# Tuning a helical minibinder against a DUF695 protein

The target is a DUF695 domain-containing protein from Bacteroidota, or possibly one domain of it. Its binding site spans several strands and their loops, mixing hydrophobic and charged side chains.

Target sequence: MTDDRYTYLKVPEEHYYEFYSEGPKGVIKKVVRYSLVEELPYKIYNLGFGDWDDKYQDVDDLVNSNNDDRQKVLGTVADTVIDFLNNHPHAAVFAKGSTAARTRLYQMNILAYWKEITEASYLVQGYLNEDWQPFEKGINFEAFIIRKKF

Starting binder: MKKEKRELEREFKRLVILKDFFMQFFDEELEKVKDEEDREEIKKQKREVKERFQKKMSKVLKKLKELE

This is the structural model for those sequences.
Amino acid sequence: MTDDRYTYLKVPEEHYYEFYSEGPKGVIKKVVRYSLVEELPYKIYNLGFGDWDDKYQDVDDLVNSNNDDRQKVLGTVADTVIDFLNNHPHAAVFAKGSTAARTRLYQMNILAYWKEITEASYLVQGYLNEDWQPFEKGINFEAFIIRKKF
Amino acid sequence: MKKEKRELEREFKRLVILKDFFMQFFDEELEKVKDEEDREEIKKQKREVKERFQKKMSKVLKKLKELE
Repeated sequence: MTDDRYTYLKVPEEHYYEFYSEGPKGVIKKVVRYSLVEELPYKIYNLGFGDWDDKYQDVDDLVNSNNDDRQKVLGTVADTVIDFLNNHPHAAVFAKGSTAARTRLYQMNILAYWKEITEASYLVQGYLNEDWQPFEKGINFEAFIIRKKF
Repeated sequence: MKKEKRELEREFKRLVILKDFFMQFFDEELEKVKDEEDREEIKKQKREVKERFQKKMSKVLKKLKELE
């Protein structure tokens, strides 16, 4: 494992991952949470990612403080997606950012990990113009589904 | 905008997008399946899933109206 990822703490029963970003802004707690949003015909979990908000005891996915570590953070998030899907092989992960900019970050992450995703037999689909299609480089999708082949 | 309102708006959009996903999933299954009984079962499942999403969407819309 390279130094381009943070080490995360995992709470498997709660579908919850946390790690600590370190940089010019100090130490910032980041959280990735997988929330069940649909069970039939198969389970879909929403990917929630952002800074932890101590006041509300919840992740604030409108806030993703940039601590001069964007790629390291994105790599860490990708690691959690792979871990989650390996432990939930009959589920899918739905990813849509709280803003268009955050959705682009998910898209960049999929591209950066494309080789690992396809070699692990994951399928990635993108949503655009009321239609789901296979993920393609160069298309700006509104949302993504990532899942293992059934 | 209140955090609660934004989260409900995001939930509604997610429901629409996922409804489209499952509708397309069932349409693709119907293209593969030829047996009449199996096809009717898939159509039934498609209707049930569509109705479930419509109910969830209506519930979110009601909550959004209560915040106005």

Every structure and binding outcome here comes from computational prediction, not measurement.

The 68-residue binder meets the site with two helices. On the first, I17, L18, F21, F22 and F25 cover a largely hydrophobic patch that includes target P41, Y42, I44, F94 and W132. On the second, R52, F53 and K56 gather around target E38. Each variant is built from the incumbent, the best design so far, and compared with it.

## 1. Is the L18E, Q24D, K56R variant predicted to improve on the incumbent?

No, it is a large step backward. The model cannot place it reliably. Binder L18 had rested on target I44 and F94, where burying a charge is probably costly, though the changes to Q24 (bonded to target W132) and K56 (paired with target E38) may contribute.

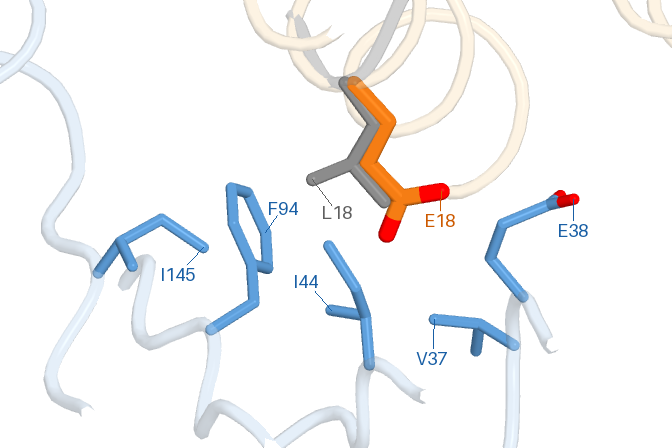
L18E, overlaid on the earlier design's pose near target V37, I44 and F94, with the old side chain gray, the new one orange and target residues blue. Throughout, dashed lines are the polar contacts of just the one model drawn; some don't hold up in repeat predictions, and the text doesn't count them.

## 2. What happens to predicted affinity with D20R, F21W and F22I?

It rises, and this variant becomes the incumbent. W21 keeps phenylalanine's contacts, adds target P41, I44 and R147, and hydrogen-bonds to target Q125, plausibly exploiting its larger ring and polar NH. R20 trades a hydrogen bond with target Y127 for one with the E130 backbone, while I22 covers less than F22 did. The three share the credit.

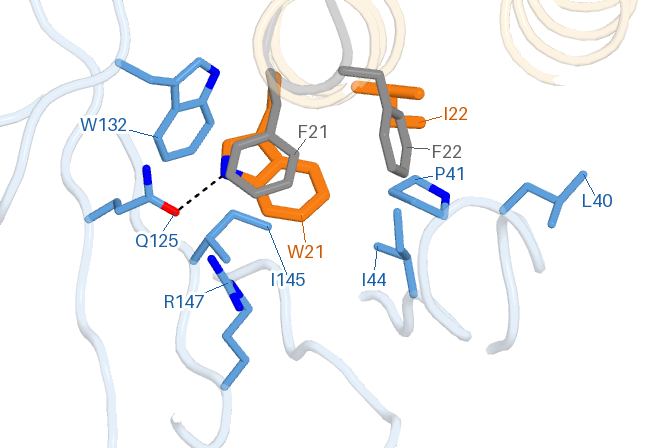
F21W and F22I beside target P41, I44, Q125, W132 and R147.

## 3. Is the I17F, I22E, F25Y variant a predicted downgrade?

Yes, it is. E22 loses target P41 and E38, and a carboxylate probably suits neither a proline ring nor another acid. F17 swaps packing on target W132 for A143, while Y25 keeps the old contacts.

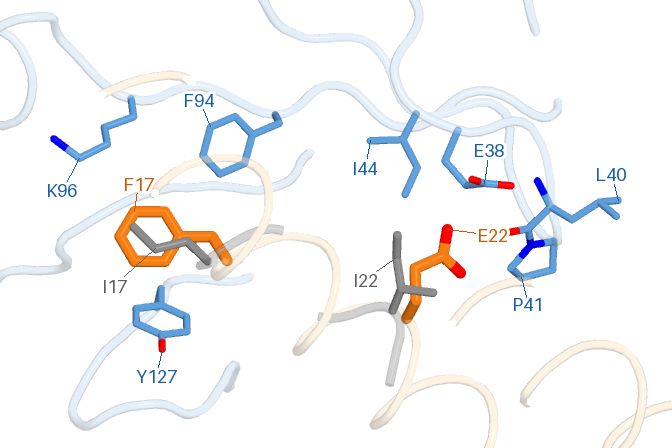
I17F and I22E near target E38, P41, I44, F94 and Y127.

## 4. Is the L18M, Q45L, R52K variant a predicted gain, loss or neutral change?

A loss. M18 touches more than leucine did, adding target I44 and N46, and K52 preserves the salt bridge with target E38. L45 lets go of target L40, as does binder F26, but the contacts offer no clear explanation.

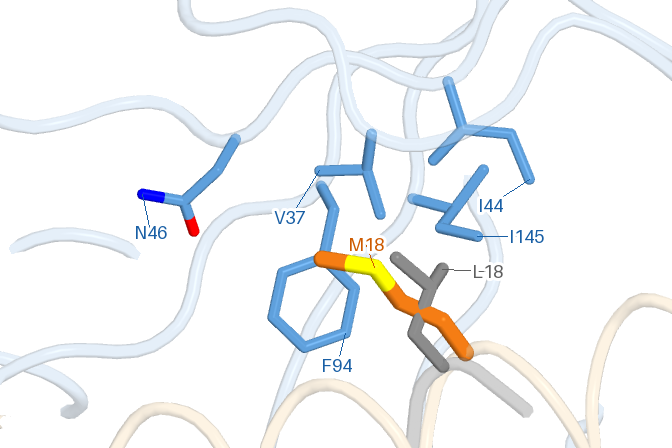
L18M among target V37, I44, N46 and F94.

## 5. Do R20Y, Q24F and F26W strengthen or weaken the modelled complex?

They weaken it. Y20 and F24 still touch the target but give up hydrogen bonds to the backbone of its E130 and W132. W26 loses target L40. Added aromatic bulk seems a poor exchange for those polar links.

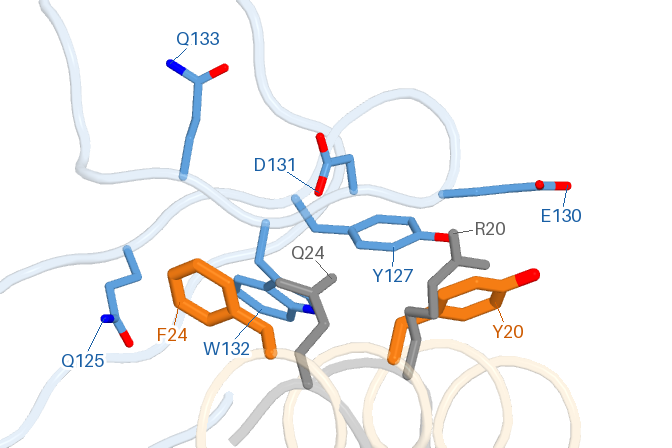
R20Y and Q24F near target Y127, E130 and W132.

## 6. If we introduce R10Q, R52M and F53Y, does predicted binding go down?

Yes, it drops. Removing the two arginines breaks salt bridges with target D61 and E38. New hydrogen bonds, from Q10 to target K96 and Y53 to target E38, apparently fail to compensate.

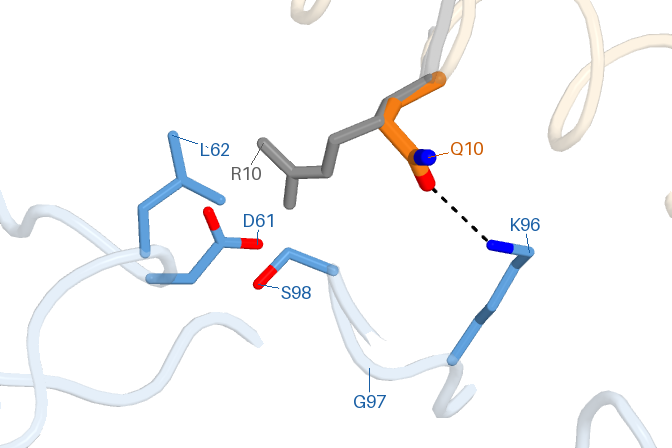
R10Q near target D61, L62, K96 and S98.

## 7. Is the I17Y, Q24V, F26W variant predicted to beat the incumbent?

No, it falls far behind. Y17 gains a hydrogen bond to target E142 but stops packing on target W132. Valine's side chain cannot replace Q24's bond to that tryptophan's backbone, and W26 again misses target L40. A looser hold around W132 is one plausible cause.

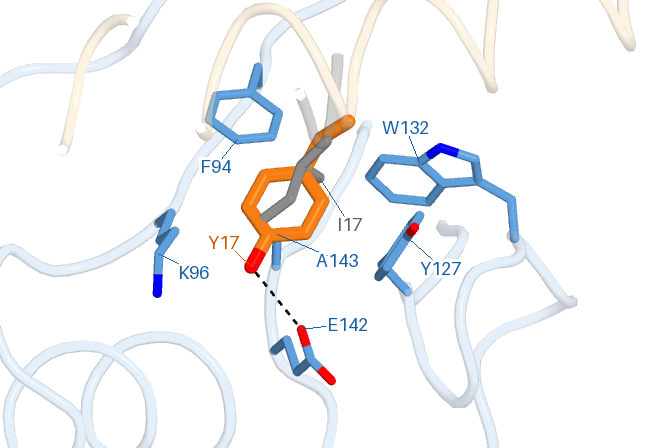
I17Y near target F94, K96, Y127, W132 and E142.

## 8. How does predicted affinity respond to K3R, I17A and D35S?

It holds roughly steady, and the incumbent stays. A17 loses packing on target K96 and W132 but keeps F94, Y127 and its backbone hydrogen bond. R3 lacks lysine's salt bridge with target D60, and loop position 35 makes no lasting contact either way. Position 17 seems to tolerate shrinking here.

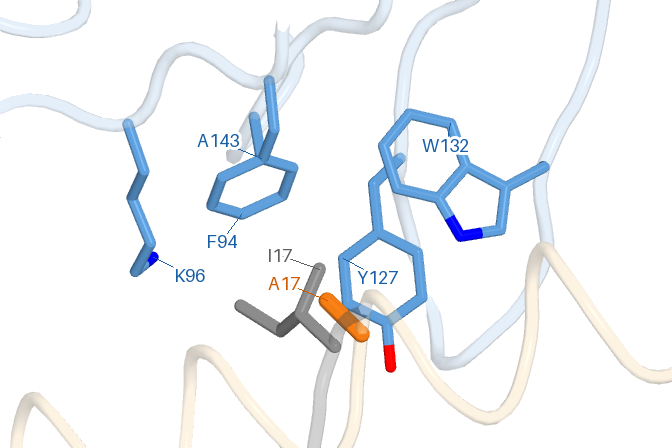
I17A near target F94, K96, Y127 and W132.

## 9. Should the R20D, W21F, R52M variant be considered a predicted downgrade?

Yes, it should. Restoring the original residues at 20 and 21 forfeits hydrogen bonds to target E130 and Q125, although D20 regains one to target Y127. Uncharged M52 only grazes target E38, so a salt bridge goes too.

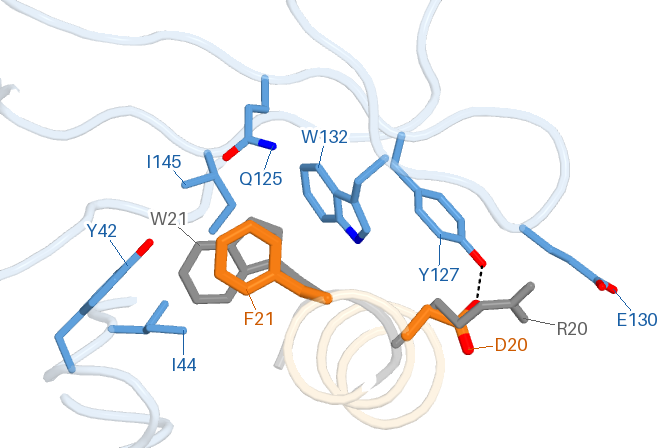
W21F and R20D near target Q125, Y127, E130 and W132.

## 10. Do I17W, W21M and R52H bring a predicted gain, a loss or neither?

A large loss, with no trustworthy binding arrangement to inspect. Tryptophan may crowd position 17 beside target F94, methionine removes the broad ring at 21, and mostly neutral histidine is an unlikely salt-bridge partner for target E38.

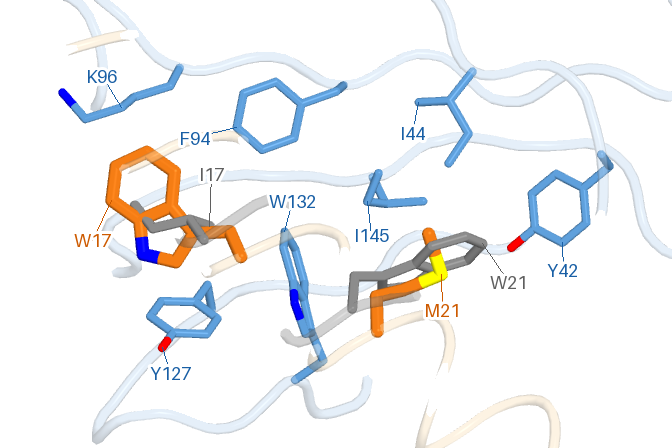
W21M and I17W with target Y42, I44, F94, Y127 and W132.

## 11. Is the complex predicted to strengthen or weaken with W21N, F25M and E48F?

It weakens sharply, and the binder's placement becomes uncertain. Small, polar asparagine probably cannot fill W21's space among target I44, W132 and I145. F25's ring also disappears from target P41 and Y42, whereas E48 had only brushed target L40.

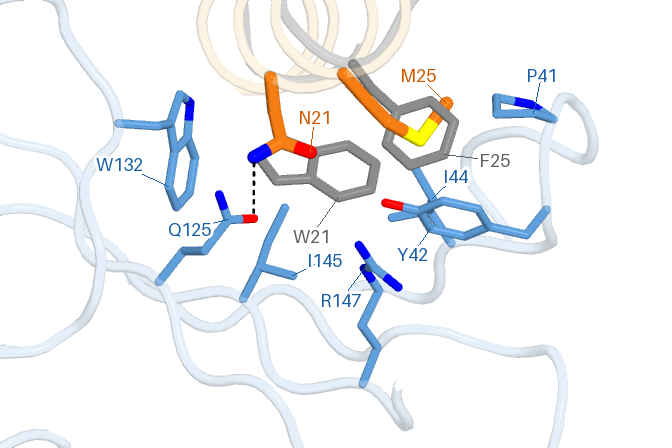
W21N and F25M with target P41, Y42, I44, W132 and I145.

## 12. Does predicted binding go down with R14L, I22V and F53R?

Yes, it falls. The shorter V22 retains target P41 but loses E38 and I44, perhaps leaving a gap. L14 still rests on target F94, and R53 gains a salt bridge with target E38 and a hydrogen bond to the V37 backbone, without rescuing the variant.

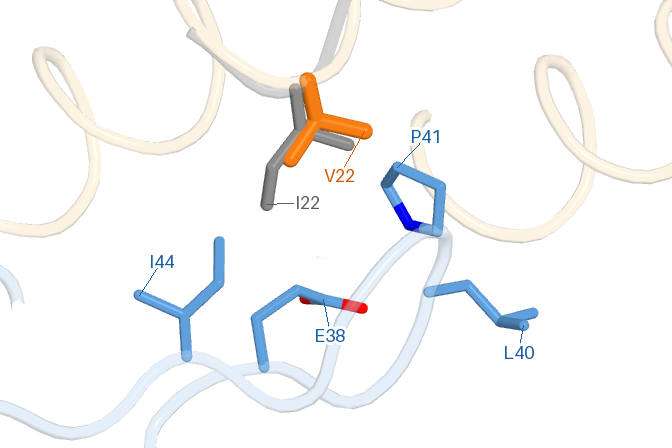
I22V near target E38, P41 and I44.

## 13. Is the L18F, R20M, K56S variant a predicted improvement?

No, it is a major setback. M20 and S56 lose hydrogen bonds to the target backbone at E130 and V37. F18 adds contact with target I44, so the contacts alone hardly explain so large a fall.

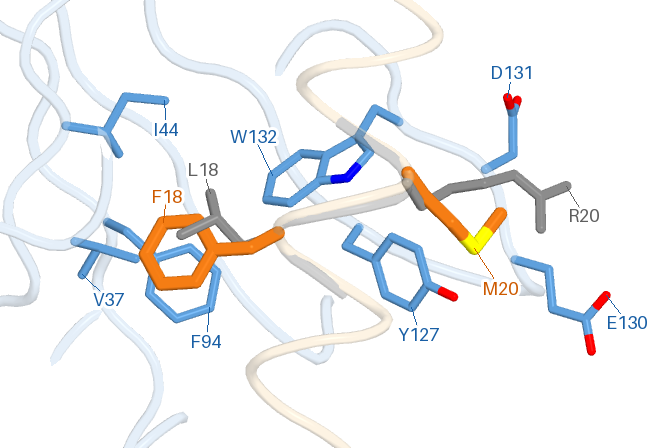
L18F and R20M near target V37, I44, F94, Y127 and E130.

## 14. Where does predicted affinity go with R20D, W21F and F25M?

It stays about level, so nothing is carried forward. D20 and F21 again lose the bonds to target E130 and Q125, while flexible M25 keeps target P41 and exchanges Y42 for R147. Variant 9 shares the first two substitutions, suggesting that R52M hurts there, F25M compensates here, or both.

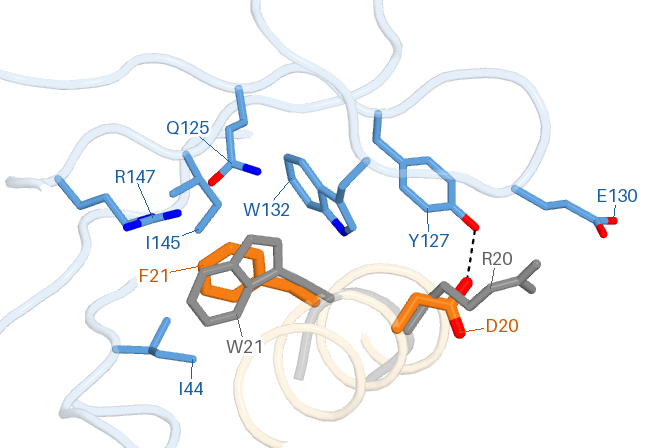
W21F and R20D near target I44, Q125, Y127, W132 and I145.

## 15. Is the E7D, L18K, K56Q variant expected to be a downgrade?

Yes, a severe one. K18 hydrogen-bonds to target N46 but brings a charge against hydrophobic target V37 and F94, and binder W21 loses target P41 and Y42. Q56 drops the bond to target V37. D7 escapes a like-charge encounter with target D60, apparently to little avail.

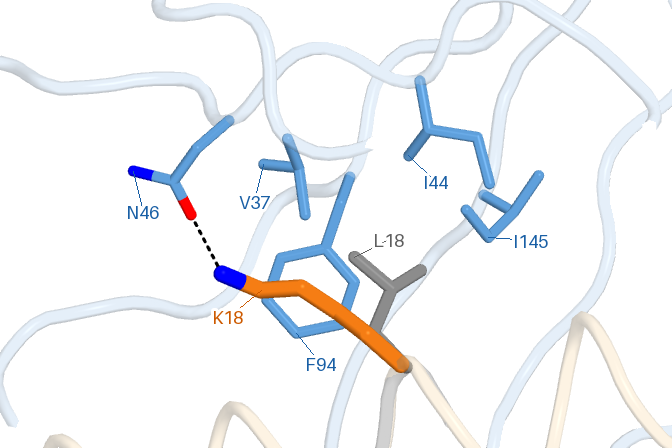
L18K among target V37, I44, N46 and F94.

## 16. Is the K3R, F26Y, Q45E variant a gain, a loss or neutral for predicted binding?

A gain, making it the new incumbent. Where lysine paired with target D60, R3 bridges both D53 and D60 and packs on target Y56, which suits arginine's broad, flat charged group. Y26 keeps target P41 but loses L40, which E45 still touches. R3 makes no lasting contact in variant 8, so its role may depend on the accompanying substitutions.

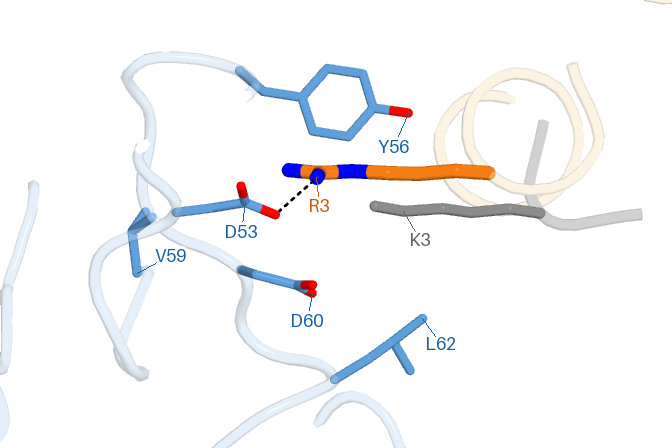
K3R near target D53, Y56 and D60.

## 17. Do I17A, R20D and L61A strengthen or weaken the predicted complex?

They weaken it. In this incumbent, R20 also forms a salt bridge with target D131, which aspartate cannot make. Both A17 and D20 stop packing on target W132. Binder position 61 has no stable target contact before or after.

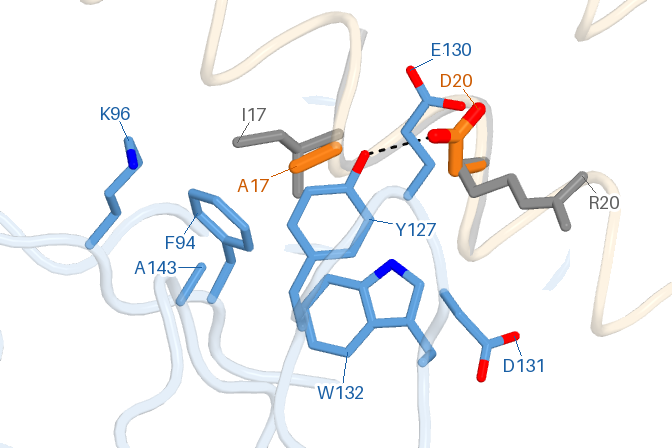
I17A and R20D near target F94, Y127, D131 and W132.

## 18. With R10Q, I17A and R20D, does predicted binding drop?

Yes, it does. The losses around target W132 and D131 recur, and Q10 gives up the salt bridge with target D61. I17A and R20D each appear in an earlier neutral variant, so their cost may depend on being combined, or on this incumbent.

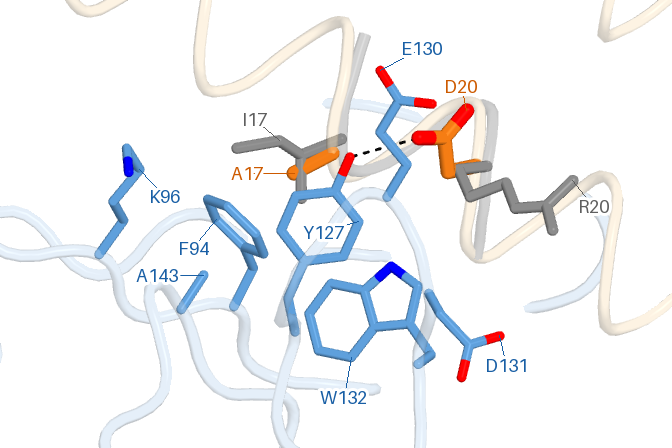
I17A and R20D beside target K96, Y127, E130, D131 and W132.

## 19. Is the R20K, E45Y, R52A variant predicted to improve on the incumbent?

No, it is much worse. K20 keeps the charge and the packing, yet loses arginine's links to target E130 and D131. Y45 leaves target L40 and A52 leaves target E38, so both helices lose attachments together.

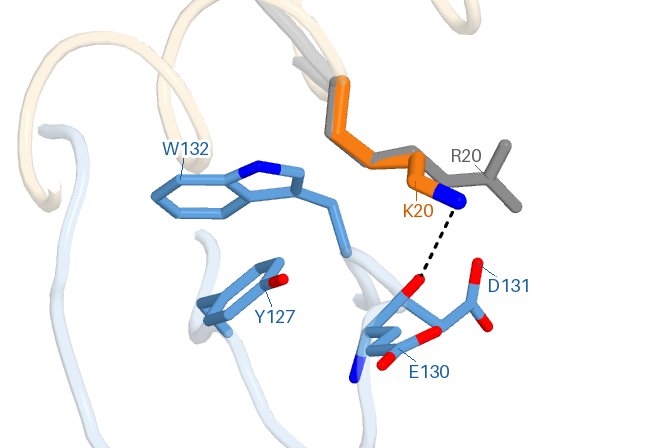
R20K near target Y127, E130, D131 and W132.

## What this target wants

The best design is variant 16, predicted to bind far better than the start, with a confidently modelled interface. It carries K3R, D20R, F21W, F22I, F26Y and Q45E.

Final binder: MKREKRELEREFKRLVILKRWIMQFYDEELEKVKDEEDREEIKKEKREVKERFQKKMSKVLKKLKELE

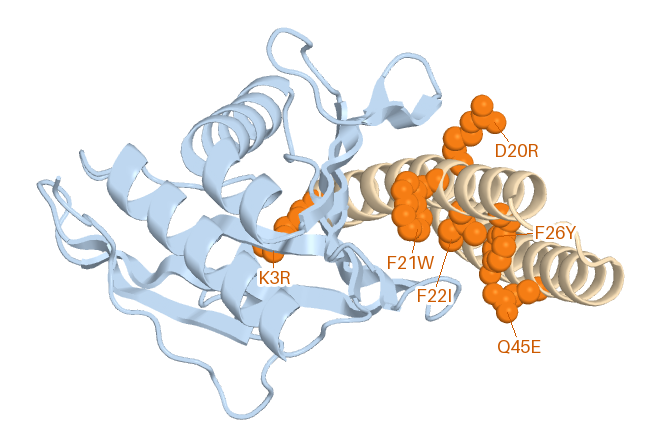
The final complex, with the target pale blue, the binder pale orange and side chains that differ from the start as orange spheres.

Because substitutions always arrive in groups, lessons about single positions are inferences. The predictions favor a hydrophobic core on the first helix: I17 and L18 against target F94, I22 against target P41 and I44, and F25 against target P41 and Y42. Position 21 suits an aromatic ring beside target W132, with tryptophan also reaching target Q125, though phenylalanine holds level in one combination.

Around that core, the predictions favor positive side chains facing the target's acids: R3 at D53 and D60, R10 at D61, R20 at D131, and R52 and K56 at E38. Binder Q24 supplies a hydrogen bond to the backbone of target W132.

They disfavor variants with charge at 18, glutamate or valine at 22, aromatics at 17, a nonaromatic residue at 21, tryptophan at 26, or any tested replacement of Q24 or R52. Even hydrophobic alternatives to L18 appear only in losing variants, so extra contacts alone are no guide to better predicted binding.